# Editing a nanobody against a DUF2314 domain-containing protein

The target is a DUF2314 domain-containing protein from Cellvibrionales.

Target sequence: MWDDPVLTNIEEHFWENRNGEVEQQKNPETFDIPSKEIRINLKRGQAAKLAFDIQTQDEDGSVQVSGERMWVIVLKKTKGHFLGILDNEPGCIEPGSGYLETGCKLWFKPEHVIGIDNPPMDYLTSSYPNEFST

Starting nanobody, numbered sequentially along the chain: QVQLVESGGGLVQSGDSLRLSCTASGRSLSTYTRGWYRQAPGKRRELVADIDSRGSIFYADSVKGRFTISRDNTKDTVYLQMNSLKPEDTAVYYCNADGSGFKGAYWGKGTQVTVSS

A model of the two together, with the target as the first chain:
Amino acid sequence: MWDDPVLTNIEEHFWENRNGEVEQQKNPETFDIPSKEIRINLKRGQAAKLAFDIQTQDEDGSVQVSGERMWVIVLKKTKGHFLGILDNEPGCIEPGSGYLETGCKLWFKPEHVIGIDNPPMDYLTSSYPNEFST
Amino acid sequence: QVQLVESGGGLVQSGDSLRLSCTASGRSLSTYTRGWYRQAPGKRRELVADIDSRGSIFYADSVKGRFTISRDNTKDTVYLQMNSLKPEDTAVYYCNADGSGFKGAYWGKGTQVTVSS
């Protein structure tokens, strides 16, 4: 189960990642993503930026979908998917709600990657000691 | 040490335009993604637009075609040009600078935009 990649969808999980290749094709003059070669070759410990579409409730109970761009630390790649750990606090979700929060694990594909960064190892080991060791 | 200061909010009528500015001080944020969020009473805060260090832009569907984000790294300033304003655009607008988790994130105090019909 945890070794079989499972992508989320908004109907079942209340959030999903937007396909960045599709967004680039729709908006080629203003939206740009790393090359496919760079995206497929992400390594453990690199950060990938993903677009999240997140379902929330307003105070009156009405349902909204809000977008956020957040960073995910790559843990491994298998079967054409990356497993990562969310390295941002979502701005549109109440902390402690439980369905998407800092430190949770998620699967994504190279097509979801819209940015890349390289955190230093001491940040990784201090923030995620169960995943990274000195 | 790092401060983000918004300006340009106000009271306008439906169909008007406003231009928001957000200037960073303390150090350069040229490698951060700069953005605008908004929050109306009783609603969750939502992303309006952001622009990354390479100039790649993302807009919320509700503002696409009406709002334009831009940045000037020589002034450490991000702008939001808001055209064809509607009453549903009424909110406090917050600027944001976001790095990965190890760089942190910074938020402004917000500027009120009110659009009357």

All structures and effects on binding here come from computational prediction, and none is measured.

## Round 1

With valine in place of Phe58 in CDR2 and arginine in place of Ser100 in CDR3, the binder is predicted to hold the target far less firmly. In the starting design, Phe58 packs against target Arg18, Phe31 and Arg69, and Ser100 against target Trp71. The edited binder has no reliable modelled placement, so blaming a lost ring or an oversized arginine is only inference. Both edits are dropped.

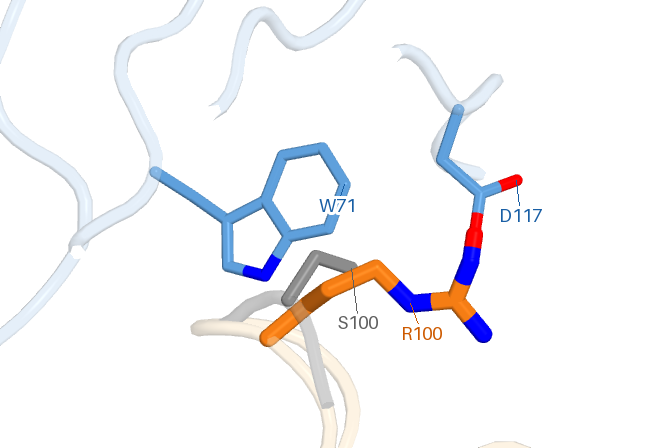
Arginine in place of Ser100 near target Trp71 and Asp117, with the old side chain gray, the new one orange and target residues blue. These views use one predicted model apiece and draw its polar contacts as dashes; a bond that most other predictions lack is treated as absent in the text.

## Round 2

Histidine in place of Phe58 and asparagine in place of Ser100, checked in silico, look like a downgrade. Asn100 stays against target Trp71 and adds a hydrogen bond to target Asp117. His58 keeps only target Arg69 of its three partners, so the smaller, more polar ring may fill this site less well. The starting design stands.

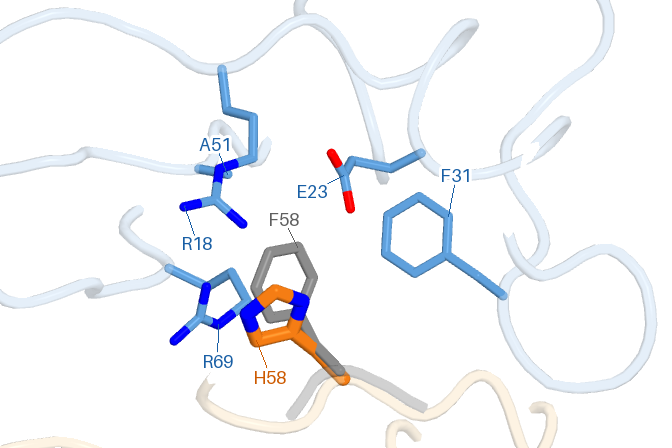
Histidine in place of Phe58, with target Arg18, Phe31 and Arg69.

## Round 3

With serine in place of Arg54 in CDR2 and tryptophan in place of Gly99 in CDR3, predicted affinity rises. Arg54's salt bridge and hydrogen bond to target Asp32 vanish, and Ser54 makes no lasting contact. Gly99 only grazes target Trp71, whereas Trp99 hydrogen-bonds to target Asp117. That bond may outweigh the loss, though neither edit is tested alone. Both carry forward.

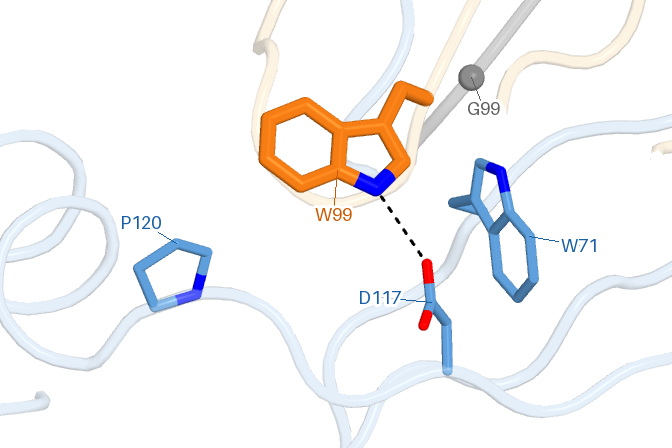
Tryptophan in place of Gly99, with target Trp71, Asp117 and Pro120.

## Round 4

With leucine in place of Ile51 in CDR2 and asparagine in place of Ser100, the modelled grip is much weaker. Position 51 still just brushes target Arg69, and position 100 still rests against target Trp71. Binder Ser56 loses its hydrogen bond to the backbone of target Asp32, but that hardly explains so large a drop. Neither edit stays.

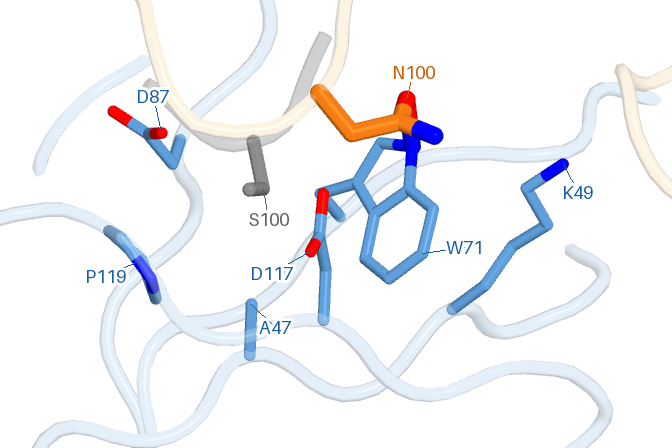
Asparagine in place of Ser100, with target Trp71, Asp87 and Asp117.

## Round 5

Threonine in place of Asp98 and tyrosine in place of Trp99, both in CDR3, look like an upgrade in silico. Asp98's salt bridge to target Lys49 and hydrogen bond to target Trp71 give way to Thr98 packing against target Asn88. Position 99 trades its bond to target Asp117 for a backbone hydrogen bond to Asn88. Binder Gly104 also pairs backbones with target Asp87, and binder Lys103 gains packing against target Tyr123.

Removing a negative charge may help the loop settle along this acidic stretch. The pair becomes part of the best design so far.

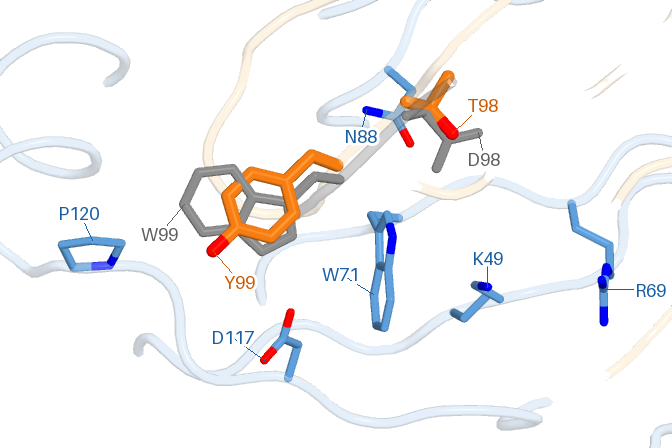
Threonine in place of Asp98 and tyrosine in place of Trp99, with target Lys49, Trp71, Asn88 and Asp117.

## Round 6

With leucine in place of Ser56 in CDR2 and tyrosine in place of Ala105 in CDR3, computed affinity falls sharply. Leu56 packs against target Asp32 and Ile114 but loses Ser56's backbone hydrogen bond to target Arg69. Ala105 only skims target Glu89, and Tyr105 skims more residues without engaging any. Despite new contacts from binder Lys103, the added bulk may unseat its surroundings, since binder Phe58 and Thr98 both lose packing. The edits are discarded.

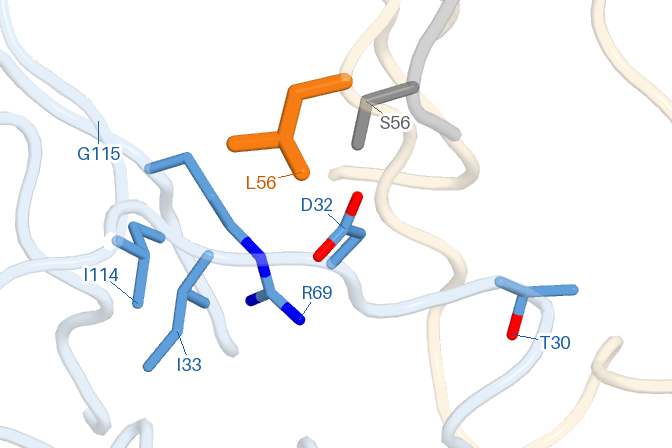
Leucine in place of Ser56, with target Asp32, Arg69 and Ile114.

## Round 7

With asparagine in place of Thr98 and tryptophan in place of Phe102 in CDR3, the binder is predicted to hold about as firmly. Trp102 exchanges a backbone bond to target Asn88 for a hydrogen bond to target Asp117 and packing on target Pro119, Pro120 and Tyr123. Asn98 retains only light contacts, and binder Thr33 loses its bond to target Lys49. Gains and losses seem to cancel, and the best design so far is unchanged.

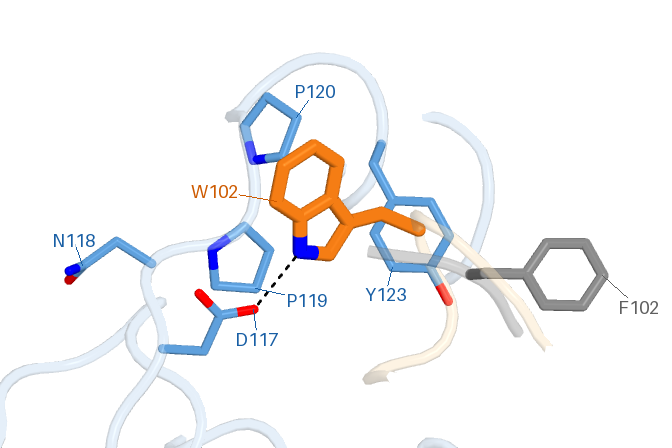
Tryptophan in place of Phe102, with target Asp117, Pro119, Pro120 and Tyr123.

## Round 8

Tryptophan in place of Asp50 in CDR2 and asparagine in place of Tyr99 look like a large downgrade in silico. Trp50 lies against target Arg69 but cannot replace Asp50's salt bridge to it, and binder Ser56 loses its bond to the same arginine. Asn99 loses the backbone bond to target Asn88. The broken charge pair is a plausible cause, though either edit could contribute. Both are dropped.

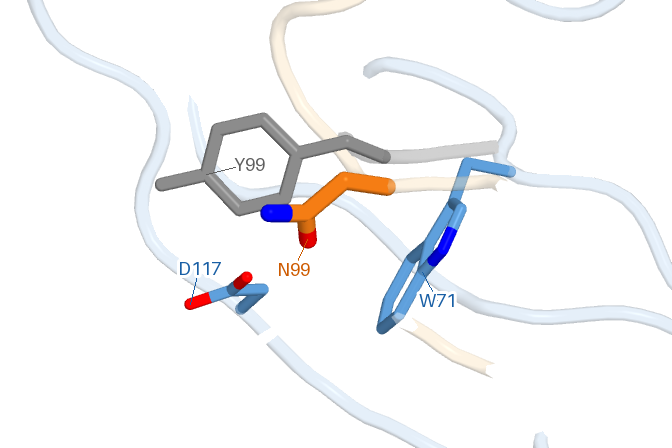
Asparagine in place of Tyr99, with target Trp71 and Asp117.

## Round 9

With tryptophan in place of Ile51 and serine in place of Tyr99, predicted affinity holds roughly steady. Trp51, like isoleucine, scarcely reaches target Arg69. Ser99 preserves the backbone bond to target Asn88, suggesting that this bond needs no ring. Binder Thr98, Lys103 and Gly104 lose contacts at little apparent cost. Neither edit is adopted.

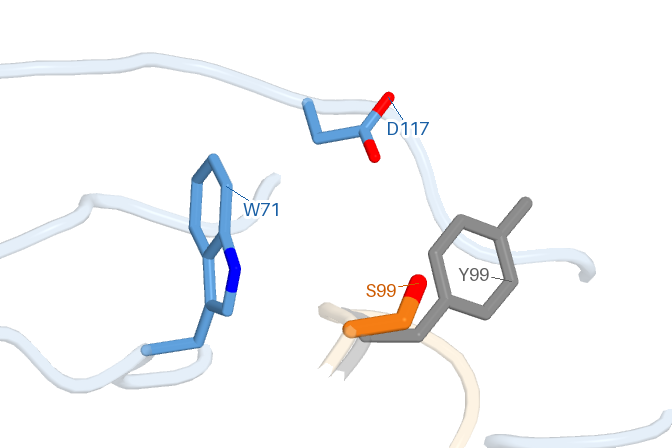
Serine in place of Tyr99, with target Trp71 and Asp117.

## Round 10

With glycine in place of Ser54 and lysine in place of Tyr99, the modelled hold is about the same. Position 54 has no stable contact either way, and Lys99 keeps the backbone bond to target Asn88. Binder Gly101 and Lys103 gain backbone bonds to target Asp87 and Glu89, respectively, perhaps offset by packing lost at binder Leu47 and Thr98. The best design so far stands.

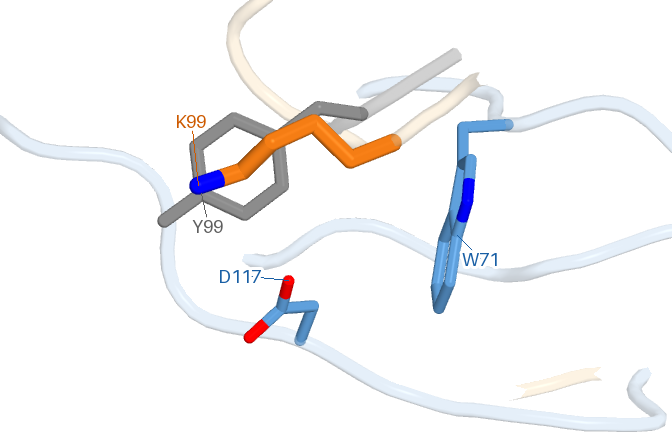
Lysine in place of Tyr99, with target Trp71 and Asp117.

## Round 11

Lysine in place of Ser100 and serine in place of Phe102, checked in silico, look like a major downgrade. Lys100 turns serine's hydrogen bond to target Asp117 into a salt bridge, and Ser102 adds backbone bonds to target Asp87 and Tyr123. However, binder Thr33, Leu47 and Thr98 lose contacts. Every larger residue tried at position 100 comes with a predicted loss, hinting at limited room, though always alongside another edit. The pair is discarded.

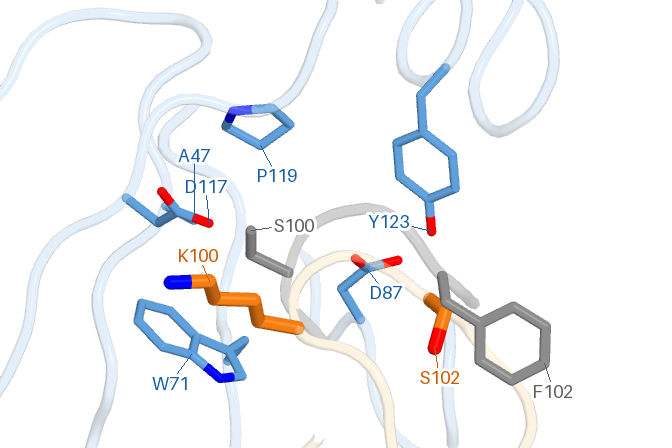
Lysine in place of Ser100 and serine in place of Phe102, with target Trp71, Asp87, Asp117 and Tyr123.

## Round 12

With tyrosine in place of Phe58 and isoleucine in place of Phe102, computed affinity changes little. Tyr58 keeps target Arg69 but loses packing on target Arg18 and Gly67. Ile102 retains the backbone bond to target Asn88 and adds one to target Tyr123, while binder Ser100 gains packing on target Pro119, possibly compensating. Neither edit carries forward.

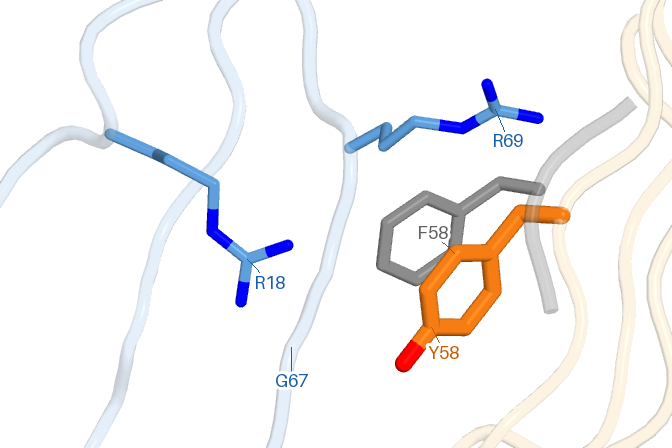
Tyrosine in place of Phe58, with target Arg18, Gly67 and Arg69.

## Round 13

With arginine in place of Tyr99 and glycine in place of Ala105, the binder is predicted to hold the target more firmly. Arg99 keeps the backbone bond to target Asn88, and Gly105 gives up alanine's faint touch on target Glu89. Binder Gly101 and Lys103 gain backbone bonds to target Asp87 and Glu89, while Thr98's packing and some other CDR3 bonds go.

The same new bonds appear in round 10 without benefit, so they do not fully explain the gain. Positive charge near an acidic surface and glycine's flexibility may help together. Both edits are kept.

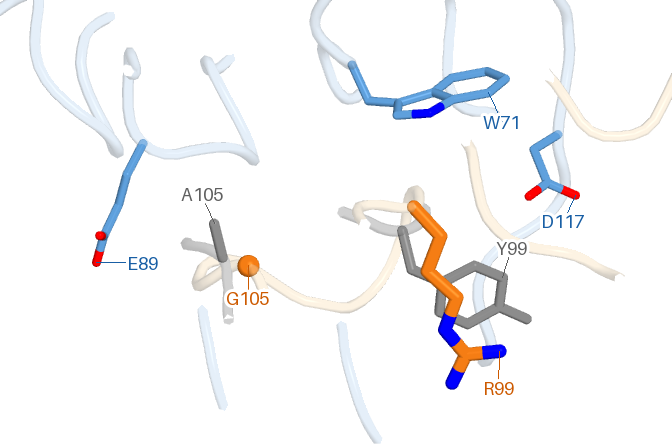
Arginine in place of Tyr99 and glycine in place of Ala105, with target Trp71, Glu89 and Asp117.

## Round 14

Glutamate in place of Asp50 and tryptophan in place of Ile57, both in CDR2, look like a downgrade in silico. The longer Glu50 moves its salt bridge from target Arg69 to target Lys49, and binder Asp52 loses its own bridge to that lysine. Trp57 still packs on target Thr30 but loses the backbone pairing with it, and binder Ser56 loses hydrogen bonds. Reach seems to matter as well as charge. Both edits are dropped.

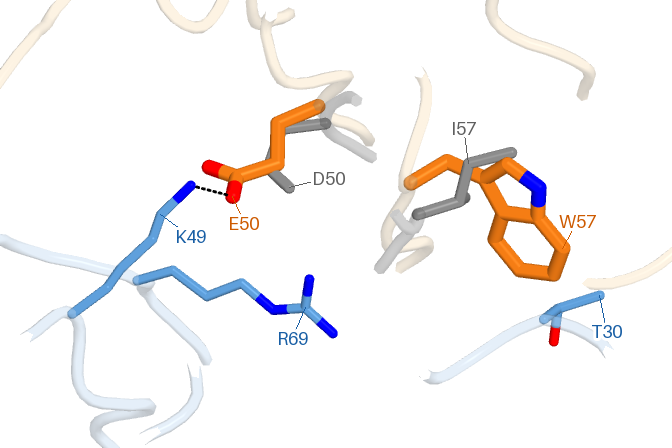
Glutamate in place of Asp50 and tryptophan in place of Ile57, with target Thr30, Lys49 and Arg69.

## Round 15

With leucine in place of Asp52 in CDR2 and tyrosine in place of Phe58, predicted affinity falls. Leu52 packs against target Lys49 and Arg69 but forfeits the salt bridge to Lys49. Tyr58 again keeps only Arg69. Since tyrosine is tolerated in round 12, the lost charge is the likelier cause, although that round has a different partner edit. Neither edit stays.

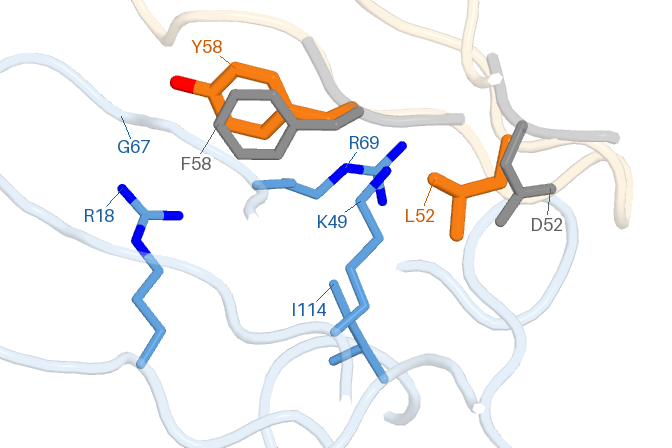
Leucine in place of Asp52 and tyrosine in place of Phe58, with target Arg18, Lys49, Gly67 and Arg69.

## The best design

The best design overall comes from round 13 and differs from the start by Ser54, Thr98, Arg99 and Gly105. Its interface is modelled with confidence, and its predicted binding is far better.

Final sequence: QVQLVESGGGLVQSGDSLRLSCTASGRSLSTYTRGWYRQAPGKRRELVADIDSSGSIFYADSVKGRFTISRDNTKDTVYLQMNSLKPEDTAVYYCNATRSGFKGGYWGKGTQVTVSS

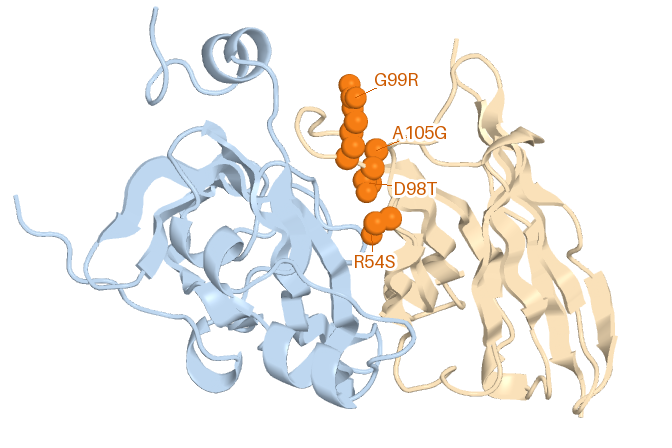
The final complex, with the target pale blue, the binder pale orange and side chains that differ from the start as orange spheres.

## What this target wants from a binder

In CDR2, the predictions favor short acidic side chains at binder positions 50 and 52, facing target Arg69 and Lys49. They also favor Ser56 for hydrogen bonding, Ile57 paired with target Thr30, and Phe58 spanning target Arg18, Gly67 and Arg69.

In CDR3, they favor backbone bonds from binder residues 99 and 101 to 103 along target Asp87, Asn88 and Glu89. The preferred combination has neutral Thr98, Arg99, a small Ser100 beside target Trp71 and Asp117, and Gly105. Positions 54, 99 and 102 tolerate some variety.

Unedited binder residues also carry the modelled interface: Thr33 bonds to target Lys49, Tyr37 and Leu47 meet target Glu68, and framework residues 42 to 44 run along target residues 56 to 59.

The predictions argue against removing the CDR2 aspartates, shrinking Phe58, or adding bulk at binder positions 56, 100 and 105. Because every edit comes paired with another, these single-position preferences remain inferences.